Arginine R81 stands out at this site on the target, a DUF488 family protein from bacteria. Its long side chain offers both a positive tip for salt bridges and a hydrocarbon stem for nonpolar contact.

Target sequence: MRRPPGIRVKRAEDPPAADDGIRFLVDRNWPRHLRQEAISVDGWLRDLAPSAALWRRFKDRPDRWGEFLTRYFAELDAKRRLWWPLAQAARKERVTLLYSTRDPLHNCAVALRQYLFAKLSSPGFLYRNSAKN

Starting binder, a 63-residue minibinder: SLTIEEARKIAIEEFNRKFPPPGGSSSSSSRRRRKAMKETQKDYVALFLEEYAEAQAAEAEAQ

Predicted structure:
């Protein structure tokens, strides 16, 4: 029986594990230390990271995490073409989302994972052309 | 207006910019990752083409 894949979140500087599967960096900017290790990343999700304005407003405000999530998820709702194929991949393979910021609980990778899990549970997810969803 | 083939080429180029393939590795785990990314590309391209067709239909309706 094939193990159901999941979406893992890891600090980008942690060593890669054999079962990380497909590894994506969730960051608008490429952190300096990851440039030395770029070959361990299968893709850079710059366009799925929060907008610069949104991130600037909330990056130092973990006390407003709920408000950040609401606004970030609204941005992602407009980007189904970018995130839907990634969520589909996560049904078949392990996907590891990497973050490079300090807070392990309040970062872009954690937020994106939460969004993708919600969408994977959605009744309309399986239909590729669910533009409203 | 683009042909279907032109739109597909643009979609693939866009996908490769956003999800660049890893370096030329021949290990089995690298092959599995390449295969998984190829399937992800197919899903991306299909969605791109559906959105393009919808946009073309909407533009024609607006005339």

Initially, binder residues E14 and E51 form salt bridges with R81, while Y44, L47 and F48 lie against it. Each round alters the reference, the best design so far. All structures and outcomes here are computed predictions, untested by experiment.

## Round 1: E50K and E51Q

The E50K/E51Q variant, scored against the target, shows a large loss in predicted affinity. Binder E50 and E51 form salt bridges with target R128 and R81, which neither lysine nor glutamine can do. Losing both may explain the drop, but the variant cannot be placed reliably, so its contacts are unknown.

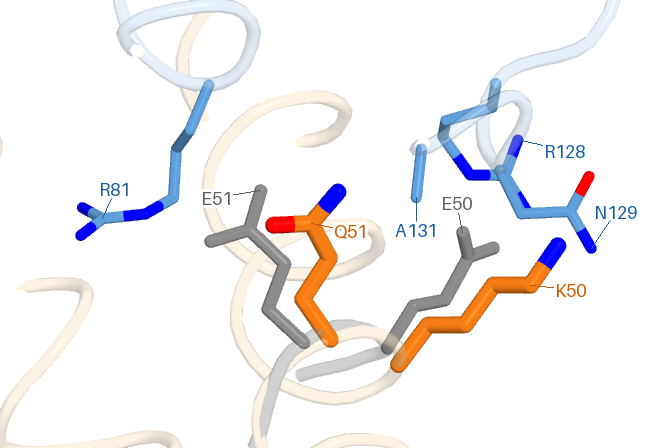
E50K and E51Q laid onto the earlier pose near target R81 and R128, with old side chains gray, new ones orange and target residues blue. The close-ups each come from a single predicted structure, whose polar contacts are dashed; only those that persist from model to model count as bonds in the text.

## Round 2: E14F and F19M

For E14F with F19M, the predicted verdict is strongly detrimental. In the binder's first helix, the changes remove an acid paired with target R81 and an aromatic ring resting on target L45. Either could matter, and again no dependable binding arrangement emerges.

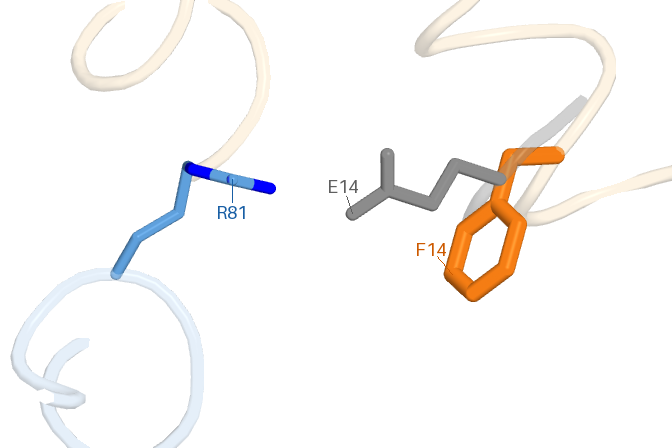
E14F laid onto the earlier pose beside target R81.

## Round 3: P20A

As for P20A, the binder is predicted to bind far better. This loop position only grazes the target, at D42 and G43 before and W44 afterward. The gains lie nearby: binder F19 forms a backbone-to-backbone hydrogen bond with target W44 and reaches L82, while binder P22 settles against target W30. Removing proline's ring probably frees the loop to fit more closely. This variant becomes the reference.

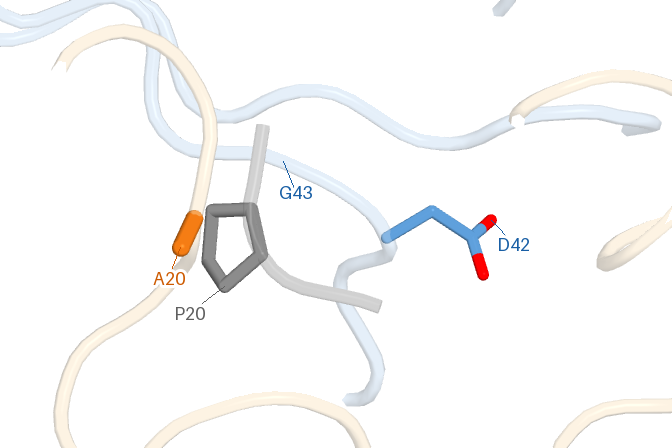
P20A beside target D42 and G43.

## Round 4: E51K and E54G

Changing E51K and E54G together brings a loss in predicted affinity. The binder's second helix gives up a salt bridge with target R81 and a hydrogen bond to target N129, and neither new residue makes a lasting contact. Lysine's positive charge and glycine's tendency to loosen helices are both plausible causes. The reference stays.

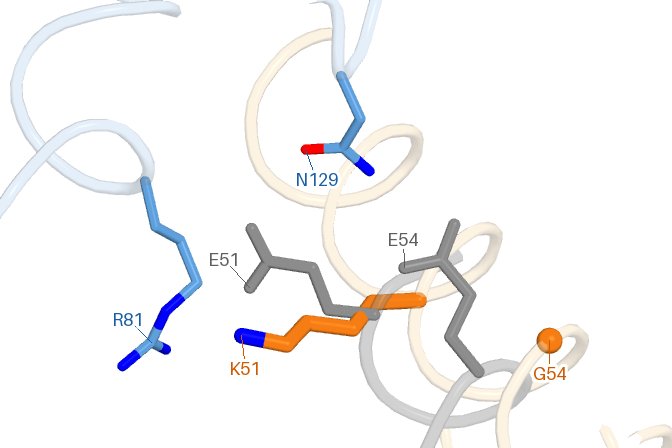
E51K and E54G near target R81 and N129.

## Round 5: E39R and T40V

The E39R/T40V variant is predicted to be beneficial. In the second helix, E39 has no stable partner in the reference, whereas R39 forms a salt bridge with target E93. V40 keeps threonine's contact with target P85, using a wholly nonpolar side chain. Binder F19 also reaches target L86, although binder D43 loses a salt bridge with target K92. Better matching of charge and nonpolar surface may both contribute, and the pair is carried forward.

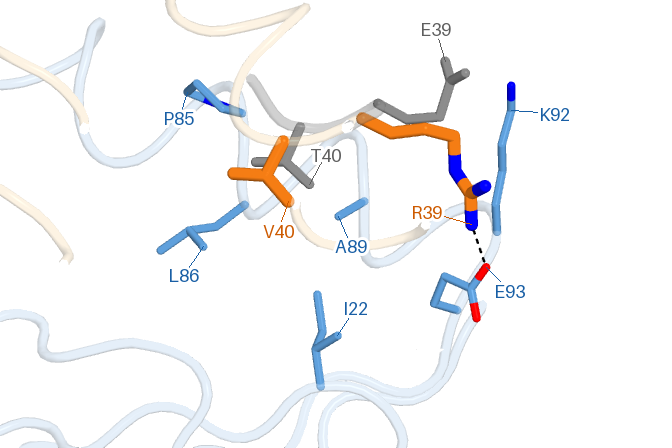
E39R and T40V near target P85, K92 and E93.

## Round 6: A36S

With A36S, the binder is expected to bind about as well as before. Serine preserves this helix position's contact with target I22 and adds a hydrogen bond to target E93. Such a bond may merely replace one with water. The change is not kept.

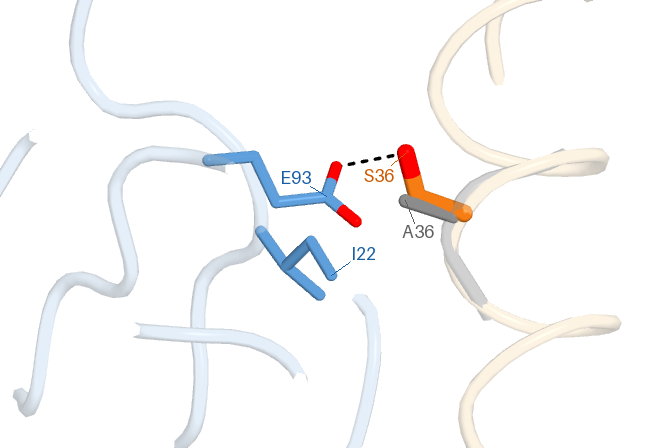
A36S beside target I22 and E93.

## Round 7: K35E

Variant K35E shows essentially no change in predicted affinity. Neither side chain engages the target consistently, which may be why reversing the charge matters so little. The binder's loop loses P21's contact with target V41 and P22's backbone hydrogen bond to target Q36, at no evident cost. The reference stands.

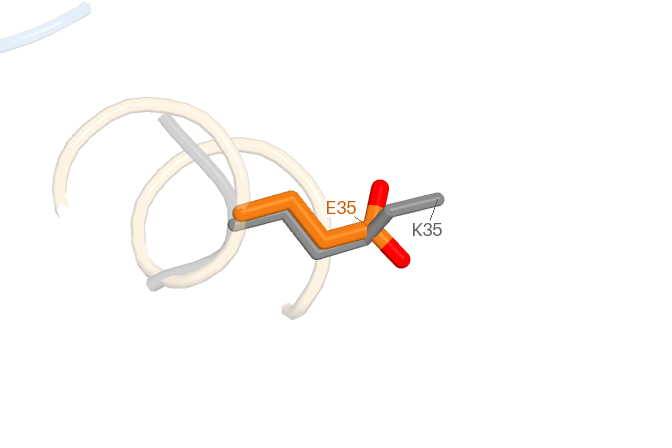
K35E, with no target residue close enough to be drawn.

## Round 8: E51Q and A55R

For E51Q with A55R, the computed verdict is inconsequential. Q51 trades the salt bridge with target R81 for a hydrogen bond, while R55 puts a positive charge near R81 where alanine made no contact. Binder L47 gains target N129, and binder A36 loses target I22. Compared with round 4, this suggests that a neutral bonding partner can suffice at position 51. Neither change is adopted.

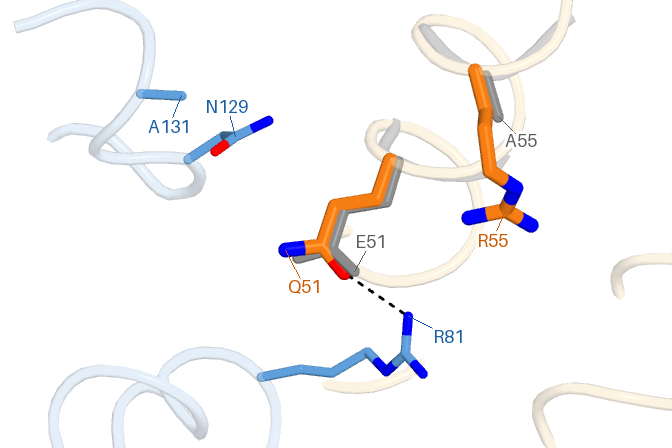
E51Q and A55R near target R81 and N129.

## Round 9: E50K

As for E50K alone, predicted binding stays about the same. In this reference, E50 hydrogen-bonds to the backbone of target A131, and lysine finds no regular partner. Both changes from round 1 are thus tolerated separately, so that loss may reflect their combination or the different reference. E50 is retained.

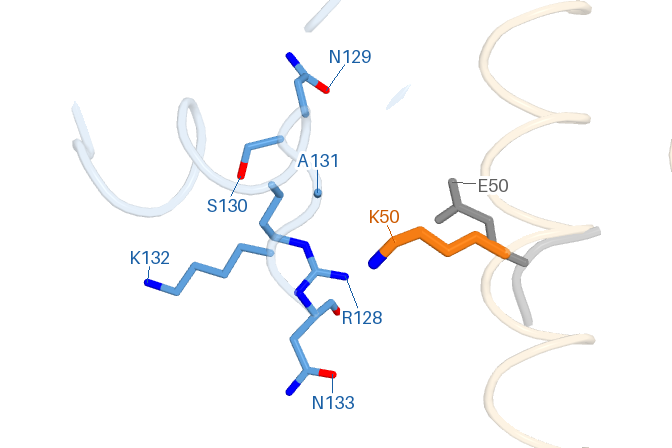
E50K near target R128, N129 and A131.

## Round 10: D43L and E50R

The D43L/E50R variant leaves predicted affinity about level. L43 extends this helix position's contacts from target W84 and P85 to Q88 and A89, while R50 gives up the A131 bond and only skims target R128 and N129. Binder V40 and M37 lose contact with target P85 and D42, respectively, and binder R39 nears the like charge of target K92. Gains and losses may cancel, and the reference holds.

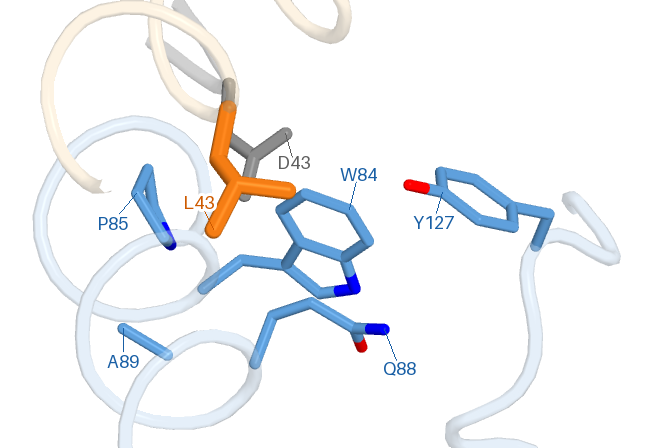
D43L beside target W84, P85, Q88 and A89.

## Round 11: D43G

D43G is predicted to be inconsequential. Glycine hardly reaches target W84 and P85, where aspartate rests. Binder R39 gains contacts with target A89 and K92, while binder Y44 loses target L82. Since leucine and glycine are both tolerated, side-chain size at position 43 appears to matter little. D43 remains.

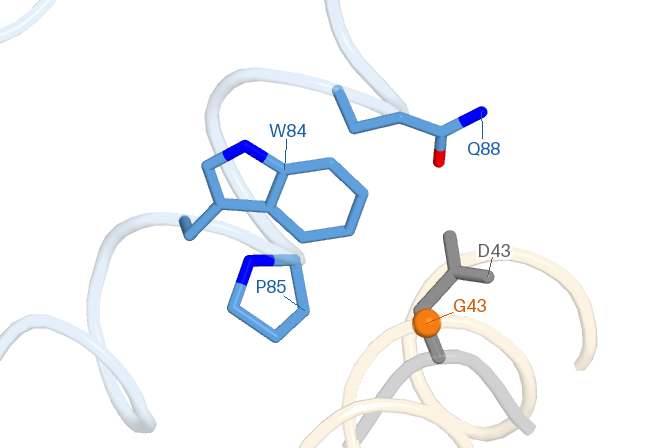
D43G beside target W84 and P85.

## Round 12: G24S and F48W

With G24S and F48W, the binder should bind much as before, by prediction. Loop position 24 brushes target Q36 either way, and tryptophan lies against target R81 as phenylalanine does. Either aromatic ring suits an arginine, and the larger finds no new partner. Neither change is kept.

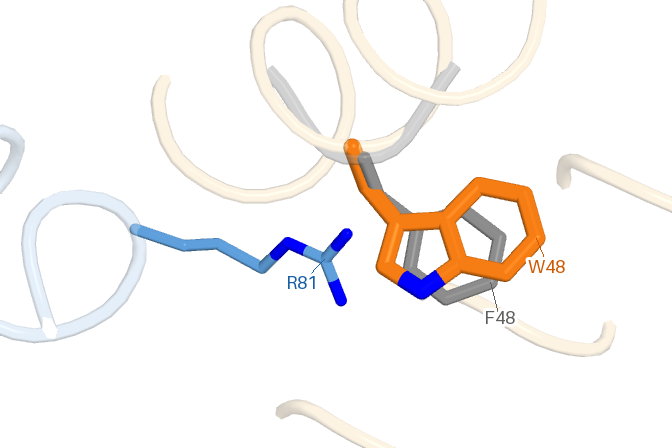
F48W beside target R81.

## Round 13: G24N and E50L

Variant G24N/E50L shows no real change in computed affinity. N24 loses glycine's faint contact with target Q36, and L50 exchanges the A131 hydrogen bond for contacts with target R128 and N129. Those polar residues probably offer leucine little reward. The reference is unchanged.

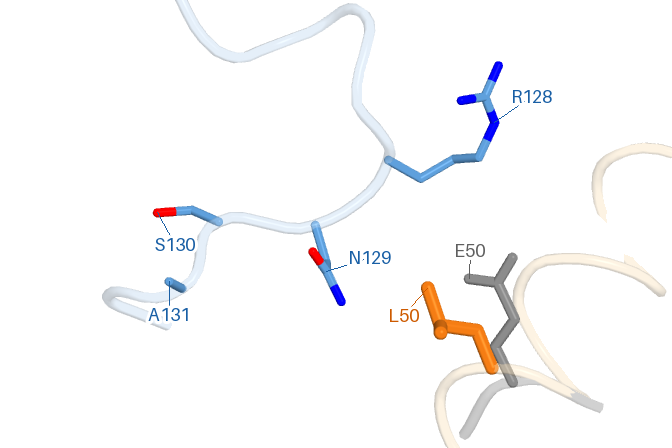
E50L near target R128, N129 and A131.

## Round 14: R17E and V40A

For R17E with V40A, the predicted verdict is detrimental. In the first helix, position 17 loses a backbone hydrogen bond to target R46, while the smaller A40 scarcely reaches target P85. Binder F19 loses target L86, and binder P21 loses target W30 and V41, though binder P22 gains contact with target Q36. The fit seems to loosen, but neither change can be singled out. R17 and V40 stay.

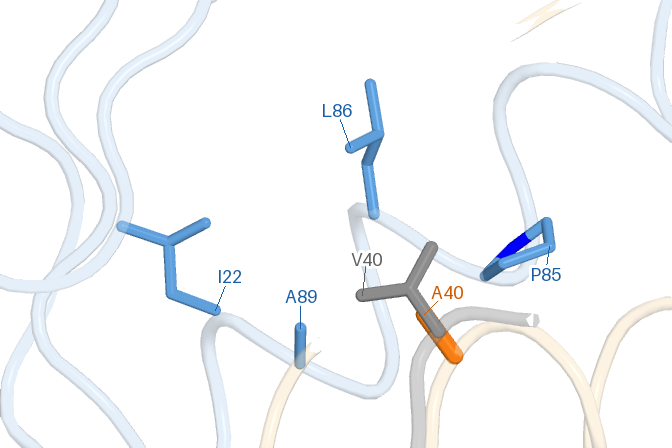
V40A near target P85 and L86.

## Round 15: P21A and E50A

As for P21A with E50A, modelled binding is about as good as before. Loop residue A21 touches target G43 in place of W30 and V41, and A50 drops the A131 bond for a glancing contact with target N129. Unlike round 3, this proline replacement brings no net gain, and neither change is adopted.

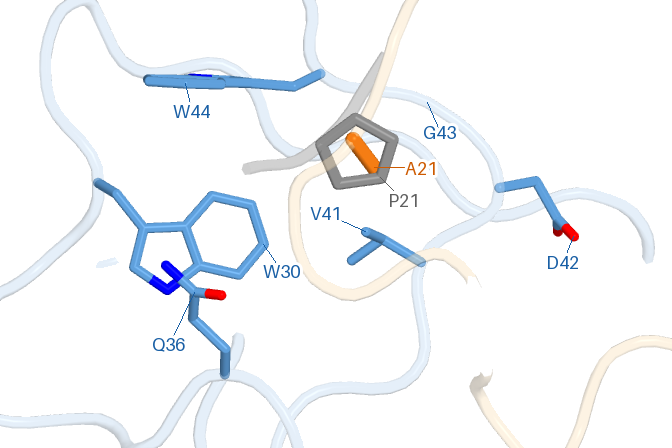
P21A near target W30, V41 and G43.

## Round 16: S25F and A36S

The S25F/A36S variant shows a gain in predicted affinity. S36 again touches target I22 and hydrogen-bonds to E93. In the loop, F25 grazes target D42, where serine had no lasting contact. Binder F19, P22 and V40 lose their links to target L86, Q36 and P85, respectively. Because A36S alone made no difference on the same reference, the gain points to S25F or the combination, although the contacts do not explain it. Both changes are kept.

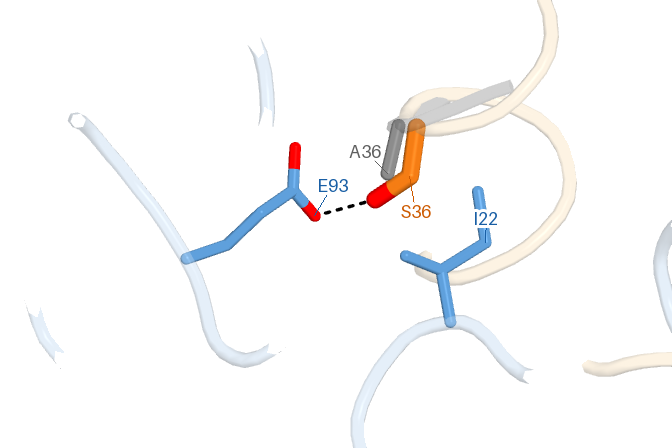
A36S beside target I22 and E93.

## What the target favors

The best design carries P20A, S25F, A36S, E39R and T40V, and is predicted to bind far better than the start.

Final binder: SLTIEEARKIAIEEFNRKFAPPGGFSSSSSRRRRKSMKRVQKDYVALFLEEYAEAQAAEAEAQ

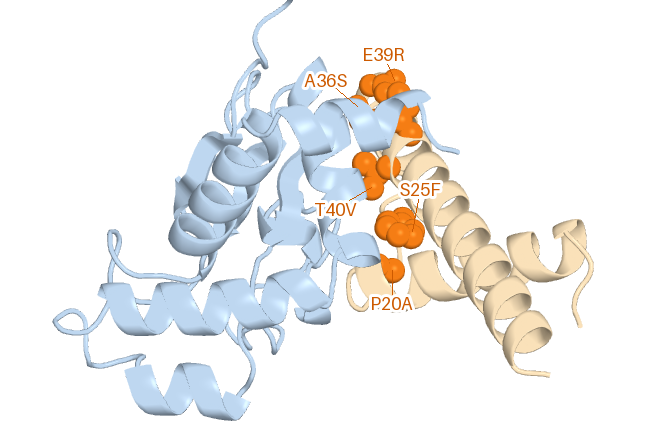
The final complex, with the target pale blue, the binder pale orange and side chains that differ from the start as orange spheres.

The predictions favor surrounding target R81 with an acid at binder position 14, an acid or glutamine at 51, and aromatic or aliphatic side chains at 44, 47 and 48. Binder F19 covers target L45 and L82, and M37 covers I22 and F24. Binder K18 and R33 pair with target D47 and D42. These last four binder residues persist throughout, and none is tested alone.

The clearest predicted gain comes from alanine in place of proline at binder position 20, which appears to let the loop meet target W44 and W30. Arginine at 39, facing target E93, is favored together with valine at 40, as is phenylalanine at 25 together with serine at 36. Binder positions 24, 35, 43 and 50 tolerate varied chemistry.

The predictions discourage the paired changes that leave target R81 short of an acidic partner while also removing another contact, such as E14F with F19M or E51K with E54G, and likewise R17E with V40A. An added contact is no guarantee of better predicted binding, so each change is best judged by its effect on the whole interface.